Researcher: The target is the bacterial mitomycin resistance protein.

Target sequence: MQLANVGPATAGDLLLLGIRSLSELRGRDAFELYDALCRKTRERHDPCVIDVFLALVDHANGAPERPWWTYTAERKRLTARRAAGKPRR

Starting binder: GLRLRRLRLRDLRPDLRRRLYEFYKALHRAADGDGAPIPEEEFFELFVTEDGEASPQALRYFLSELARAYRKEVFKDPSDRRLFERLKRLFRF

Here is the predicted structure of the unmutated complex.
């Protein structure tokens, strides 16, 4: 439990995705990771998992560690844009 | 976990709910969040799934960050430390 936002549950989710270090998250897409997790576990997870992945990807890309709930507003904005069909980047 | 509890977070004792929200506000101030903290009613909606059930996943994630903040000594008040230990036992994190 050495990284922000990585408790036992998140560590297990990352291992299911084959991710063993923060550096492996550099450049990844949090929604892609969430979708992969849902496929791997064959269940829909709580959207807060996306918030955690956003925080970890941001950290891997060089941002400071921030708690996952500070990403909830960004996740909602991104979710709304994806539902409207707009490209993310 | 095959032994799931379908306990709504808002069914917790009022003093525990309020203390959890006060911890959130303290973390929000320390983390320089989006400005104003989420209002209490909306804060607890973070822990409810779209089906209206309590989300153990969101609660575990939040409590993990409380534990991290506690180890970094963000909370110096002994009453906050006692509440943290009670939450830790209650939710087994």
């Amino acid at each position: 439990m050495q990284l922000a936002n990585v408790g036992p549950a998140t560590a297990g989710d990352l291992l299911l995705l084959g991710i063993r270090s923060l550096s492996e998250l550099r450049g990844r897409d949090a929604f892609e990771l969430y979708d992969a997790l849902c496929r791997k576990t064959r269940e829909r997870h709580d959207p807060c998992v996306i918030d955690v992945f956003l925080a970890l990807v941001d950290h891997a890309n060089g941002a400071p560690e921030r708690p996952w709930w500070t990403y909830t507003a960004e996740r909602k904005r991104l979710t709304a844009r994806r539902a409207a069909g707009k490209p993310r980047r | 976990g095959l032994r799931l509890r379908r306990l709504r977070l808002r069914d917790l004792r009022p003093d525990l709910r309020r203390r959890l929200y006060e911890f959130y506000k303290a973390l929000h101030r320390a983390a320089d969040g989006d400005g104003a903290p989420i209002p209490e009613e909306e804060f607890f909606e973070l822990f409810v799934t779209e089906d209206g059930e309590a989300s153990p996943q969101a609660l575990r994630y939040f409590l993990s960050e409380l534990a991290r903040a506690y180890r970094k000594e963000v909370f110096k008040d002994p009453s906050d430390r006692r509440l943290f230990e009670r939450l830790k036992r209650l939710f087994r994190f």

Every structure and outcome here is a computed prediction, with nothing measured in a lab.

Does combining Q57H, F62W and E65Q impair binding of this binder to the target?

Modeller: Yes, predicted binding is impaired. In the starting binder's third helix, Gln57 rests against target Val49, Phe62 lies on target Trp69, and Glu65 touches Trp69 while hydrogen bonding to the backbone of target Asn5. The mutant cannot be placed reliably, and the effects of its changes cannot be separated. The starting binder remains the reference, meaning the best design so far.

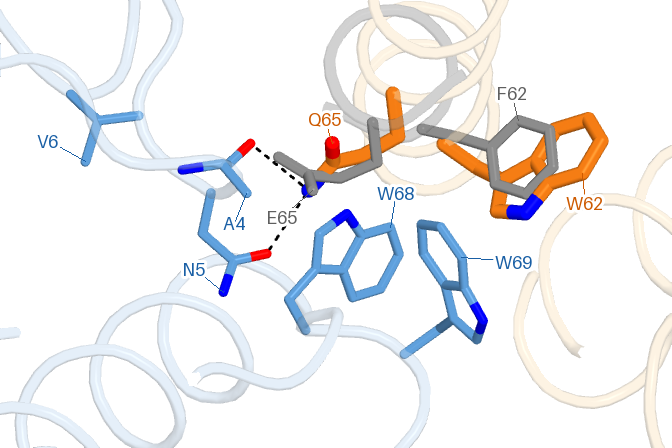
E65Q and F62W near target Asn5, Trp68 and Trp69, with old side chains in gray, new ones in orange and target residues in blue. The close-ups each come from a single predicted structure, whose polar contacts are dashed; the discussion ignores those that don't recur across predictions.

Researcher: I'm planning to introduce L46Y. What happens to binding?

Modeller: Predicted binding decreases. Binder Leu46, in the second helix, sits against target Thr72. Tyrosine brings a longer, rigid side chain with a polar tip, which may fit poorly there, though the mutant's position is too uncertain to show a clash.

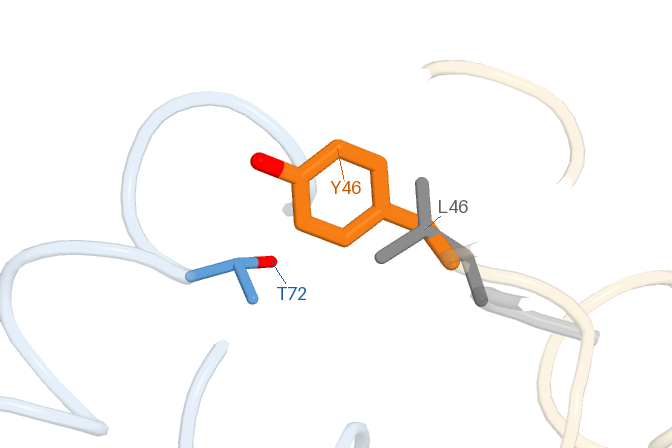
L46Y beside target Thr72.

Researcher: Relative to the reference, is the F62M mutant a tighter or a looser binder?

Modeller: Much looser, by prediction. Binder Phe62 meets target Trp69, and with methionine no dependable binding arrangement emerges. Both side chains are hydrophobic, so the shape and rigidity of the phenyl ring probably matter.

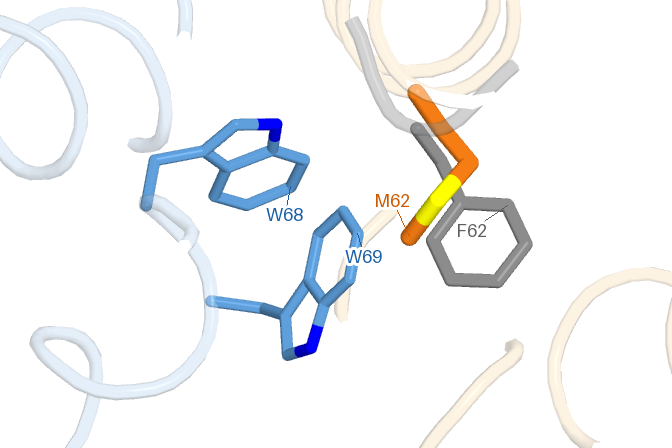
F62M with target Trp68 and Trp69.

Researcher: I need a binder at least as good as the reference. Does R60F clear that bar?

Modeller: No, it is predicted to fall far short. Binder Arg60, in the third helix, only grazes target Ala9, and the mutant has no trustworthy placement. A charged side chain becomes an oily one, but such a faint contact does not explain so large a loss.

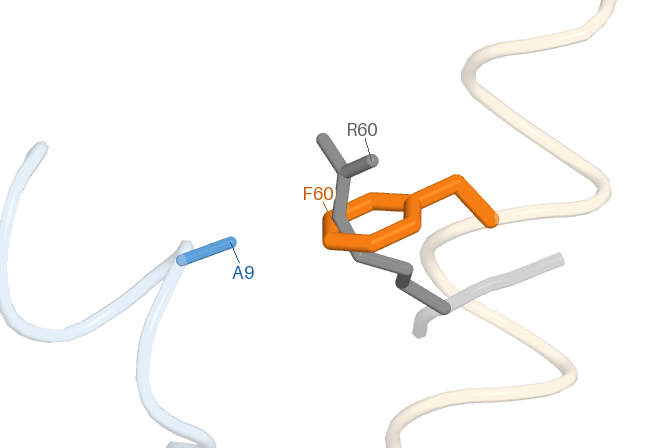
R60F next to target Ala9.

Researcher: Do L27Y, Q57D and E65L together impair binding?

Modeller: Yes, modelled binding is severely impaired. Binder Leu27, in the first helix, touches target Trp69, while Gln57 meets target Val49. Leucine at 65 cannot reproduce the glutamate's hydrogen bond to the target Asn5 backbone. That may contribute, but the new complex is uncertain, and the added bulk at 27 or charge at 57 could matter as much.

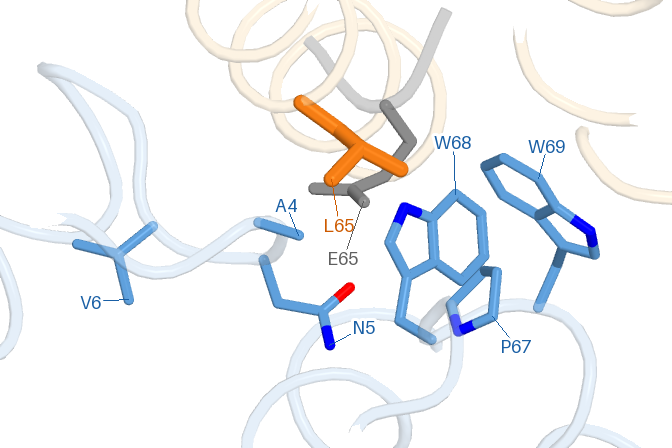
E65L among target Ala4, Asn5, Trp68 and Trp69.

Researcher: What happens to binding if I introduce A58N?

Modeller: It is expected to decrease. Binder Ala58 sets its methyl group against target Cys48 from the third helix. The asparagine's contacts cannot be assigned, but a larger, polar group plausibly suits this close, nonpolar contact less well.

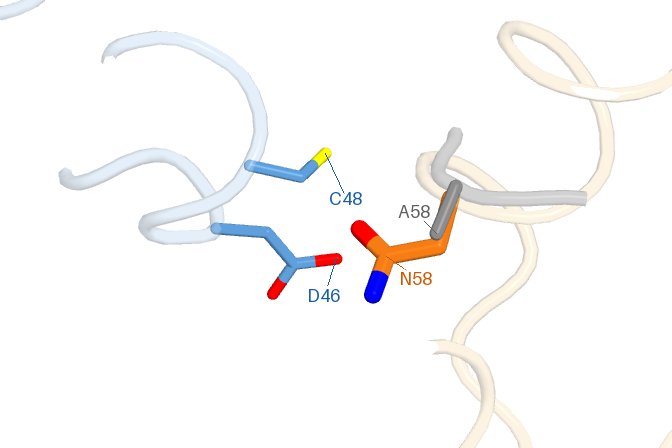
A58N near target Asp46 and Cys48.

Researcher: Is the mutant with G33A and Y61W tighter or looser than the reference?

Modeller: Far looser in the prediction, with no clear way of docking. Binder Gly33 is a loop residue without a lasting target contact. Tyr61, in the third helix, nestles among target Cys48, Val49, Val52 and Trp68 and hydrogen bonds to Asp13. Tryptophan may be too broad for that site, although restricting the loop by replacing glycine could also hurt.

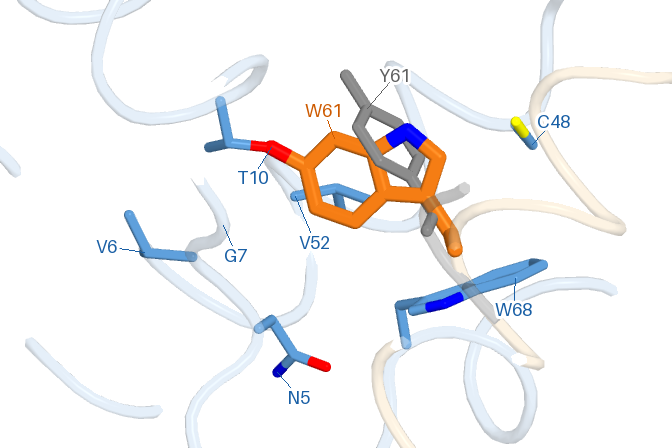
Y61W surrounded by target residues including Thr10, Cys48, Val52 and Trp68.

Researcher: I need to at least match the reference. Does G35Y manage that?

Modeller: Yes, and it surpasses it in predicted binding. Binder Gly35, in a loop, has no stable contact, whereas tyrosine lies against target Arg66, Pro67 and Thr70. Binder Asp34 also gains a salt bridge to Arg66, while binder Ala31 loses its contact with Pro67. The ring probably helps by covering surface that glycine cannot reach. This mutant becomes the reference.

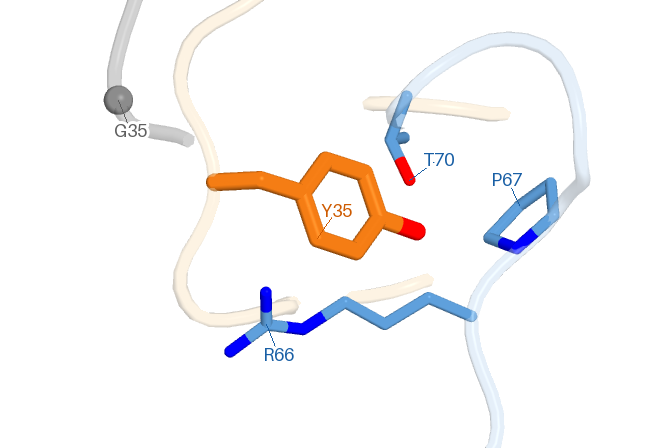
G35Y with target Arg66, Pro67 and Thr70, the old binder superimposed on the new pose.

Researcher: Does L27A impair binding?

Modeller: No, it improves predicted binding. Binder Leu27 touches target Trp69, and alanine gives up that contact, but binder Tyr70 now meets Trp69. Meanwhile, binder Gln57 and Arg68 stop resting against target Cys48 and Ala4, respectively. The smaller residue may let the helices settle differently around the tryptophan. L27A is carried forward.

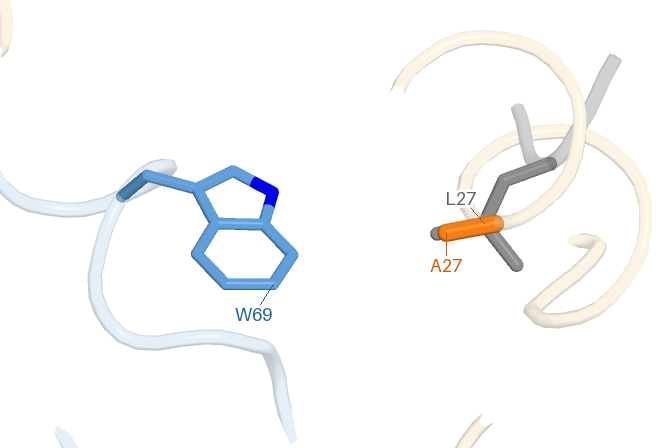
L27A beside target Trp69.

Researcher: I'm planning to add L46V and E65Q. What happens to binding?

Modeller: Computed binding increases, and both changes join the reference. Binder Val46 keeps leucine's contacts with target Trp69 and Thr72 and adds Trp68. Gln65 trades glutamate's hydrogen bond to the target Asn5 backbone for bonds to the Ala4 backbone, Asn5 and Trp68, since an amide can both donate and accept.

Elsewhere, binder Ile38 reaches Trp69, and target Lys76 gains a salt bridge with binder Glu45 and a backbone hydrogen bond with binder Val48. Some contacts go, including binder Tyr61 against target Val49. Neither change can take the credit alone.

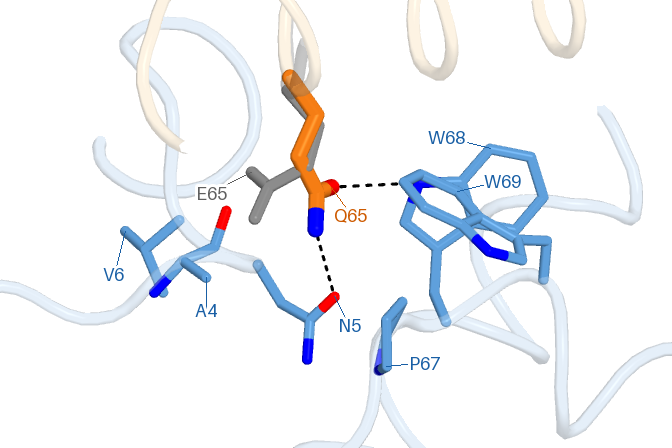
E65Q among target Ala4, Asn5, Trp68 and Trp69.

Researcher: With Q57N, A58M and R68Q, is the binder tighter or looser than the reference?

Modeller: Much looser, as modelled. In the reference, binder Gln57 touches target Asp46, Ala58 touches target Cys48, and Arg68 lies against target Gly7 while hydrogen bonding to the Ala4 backbone. The mutant yields no reliable complex. Crowding at 58 would agree with A58N, but shortening the other side chains could also contribute.

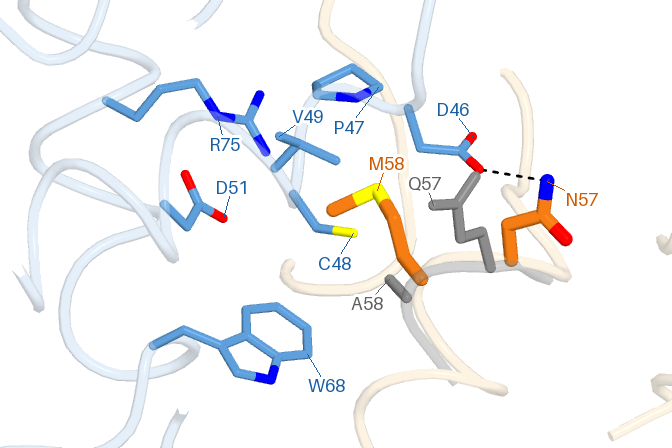
A58M and Q57N near target Asp46, Pro47, Cys48 and Val49.

Researcher: I need something no worse than the reference. Does Y61L clear that bar?

Modeller: Yes, its predicted affinity about matches it. Binder Tyr61 contacts target Ala9, Cys48, Val52 and Trp68, while leucine retains only Trp68. This suggests that a hydrophobic side chain against Trp68 supplies much of what the position needs here. With no clear gain, the reference keeps tyrosine.

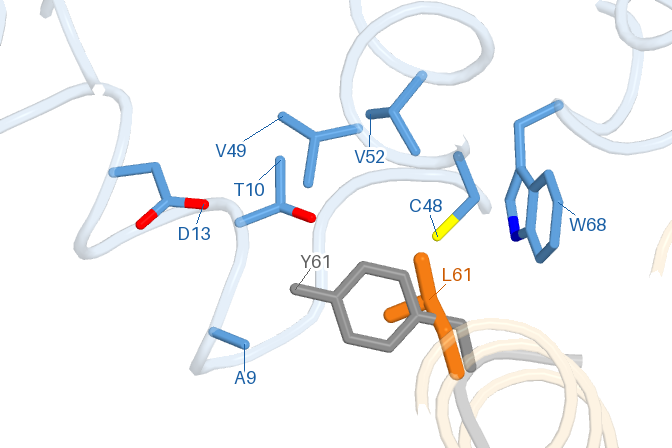
Y61L with target residues including Ala9, Cys48, Val52 and Trp68.

Researcher: Does F62W on its own impair binding?

Modeller: Yes, predicted binding is greatly impaired. Binder Phe62 still rests on target Trp69, and the tryptophan mutant cannot be docked with confidence. Being aromatic is apparently not enough. Together with F62M, this points to a space that suits phenylalanine's particular size and shape.

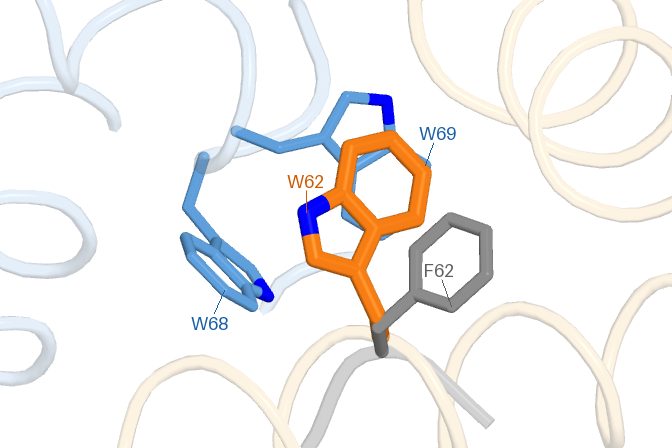
F62W beside target Trp68 and Trp69, the mutant superimposed on the earlier design's pose.

Researcher: Suppose I introduce S55H. What happens to binding?

Modeller: It drops sharply in the prediction. Binder Ser55, in the loop before the third helix, hydrogen bonds to target Asp46. Where histidine would sit is unresolved. It can form hydrogen bonds too, but its ring probably cannot reproduce the geometry of a small hydroxyl beside that carboxylate.

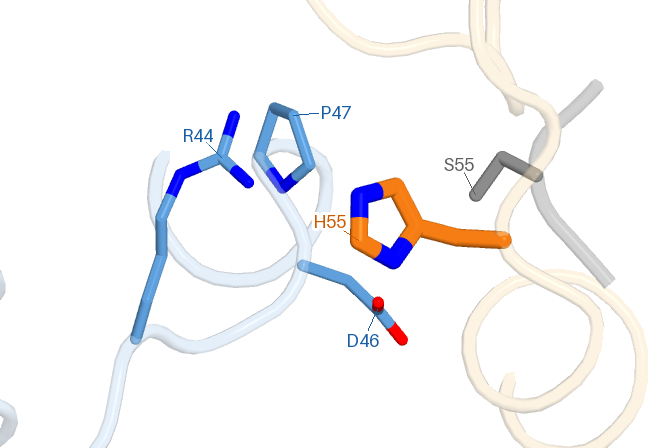
S55H near target Arg44, Asp46 and Pro47.

Researcher: Relative to the reference, is the mutant with I38M, S64G and Q65E tighter or looser?

Modeller: Tighter, by prediction. In the binder's loop, Met38 only brushes target Trp69, where isoleucine sits against it. Neither serine nor glycine at 64 makes a consistent contact. Glu65 restores the hydrogen bond to the target Asn5 backbone in place of glutamine's wider network.

Binder Asp34 also loses its salt bridge to target Arg66, and binder Arg68 its bond to the target Ala4 backbone. These contacts do not explain the gain, and no single change can be credited. All three enter the reference.

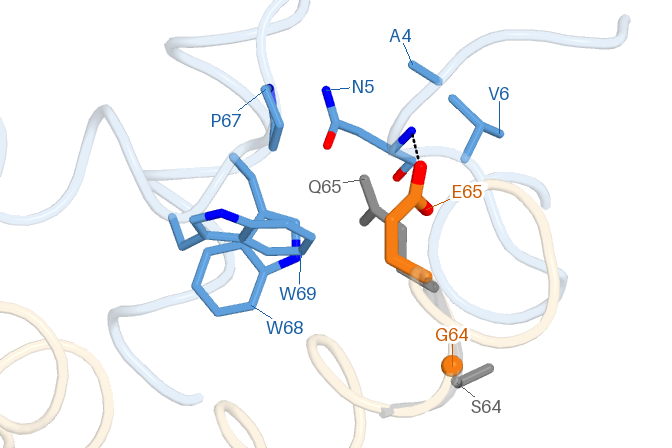
Q65E and S64G with target Ala4, Asn5, Trp68 and Trp69.

Researcher: I still need to match the reference. Does combining A36E, F62M and E65Q get there?

Modeller: No, its expected binding falls far short. Binder position 36 has no persistent contact before or after, Met62 still touches target Trp69, and Gln65 regains its bonds to target Ala4, Asn5 and Trp68. Binder Leu66 also reaches Trp69, but Tyr35, Glu50 and Arg68 lose their packing against target Thr70, Thr79 and Gly7, respectively. F62M is a reasonable suspect given its earlier result, though it is not isolated here.

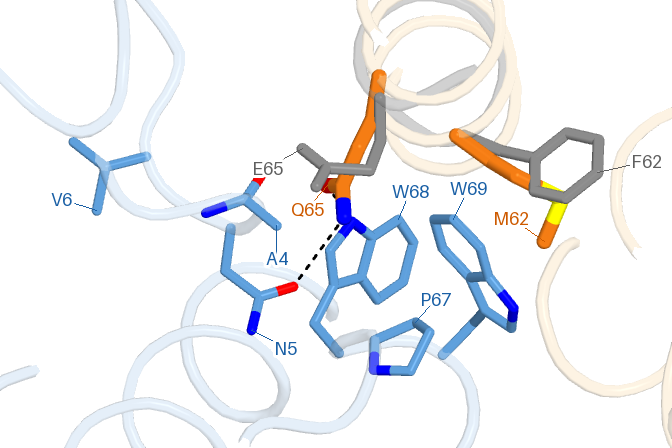
E65Q and F62M near target Ala4, Asn5, Trp68 and Trp69.

Researcher: Does D32L impair binding?

Modeller: Yes, computed binding is badly impaired. Binder Asp32 is a loop residue with no regular target partner, and the mutant's placement is unreliable, so contacts offer no explanation. Aspartate may help shape the loop that carries Tyr35, but that is conjecture.

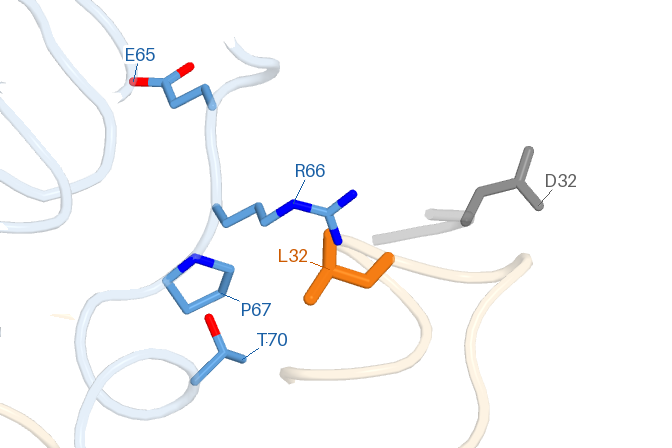
D32L with the target's Glu65, Arg66, Pro67 and Thr70.

Researcher: Which design comes out best overall?

Modeller: The one carrying L27A, G35Y, I38M, L46V and S64G, with position 65 back at its original glutamate. It is predicted to bind far better than the starting binder, and its interface is modelled with confidence.

Its sequence is: GLRLRRLRLRDLRPDLRRRLYEFYKAAHRAADGDYAPMPEEEFFEVFVTEDGEASPQALRYFLGELARAYRKEVFKDPSDRRLFERLKRLFRF

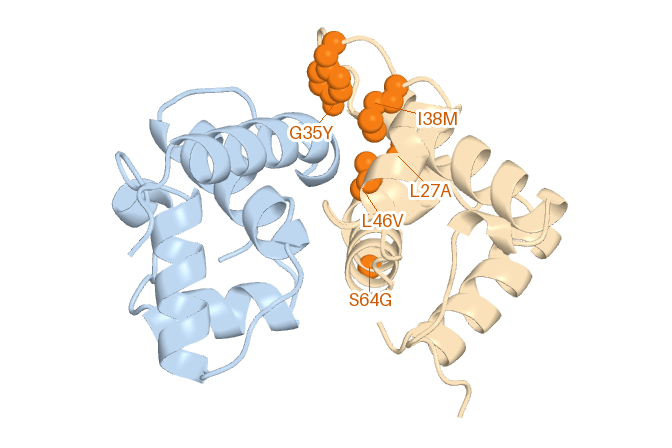
The whole final complex, with the target in pale blue, the binder in pale orange and side chains that differ from the start as orange spheres.

Researcher: What does this target want from a binder?

Modeller: The predictions favor a fitted hydrophobic surface around target Trp68 and Trp69. Binder Tyr24, Val46, Phe62, Glu65 and Tyr70 gather at Trp69, while Val46 and Tyr61 meet Trp68. Phenylalanine is preferred at 62, whereas 61 accepts tyrosine or leucine. A small residue at 27 and a compact hydrophobic one at 46 fit well, and Tyr35 extends the interface to target Arg66 and Thr70.

Around that center, they favor small residues near target Asp46 and Cys48, with binder Ser55 supplying a hydroxyl and Ala58 a methyl group. Acidic binder residues Glu45 and Glu50 pair with target Lys76 and Arg75, though neither is varied. At 65, both glutamate and glutamine hydrogen bond around target Asn5, and both appear in improved designs.

The predictions argue against methionine or tryptophan at 62, larger side chains at 46, 55 and 58, and hydrophobic replacements for binder Asp32 or Arg60, even though those two make little or no contact with the target.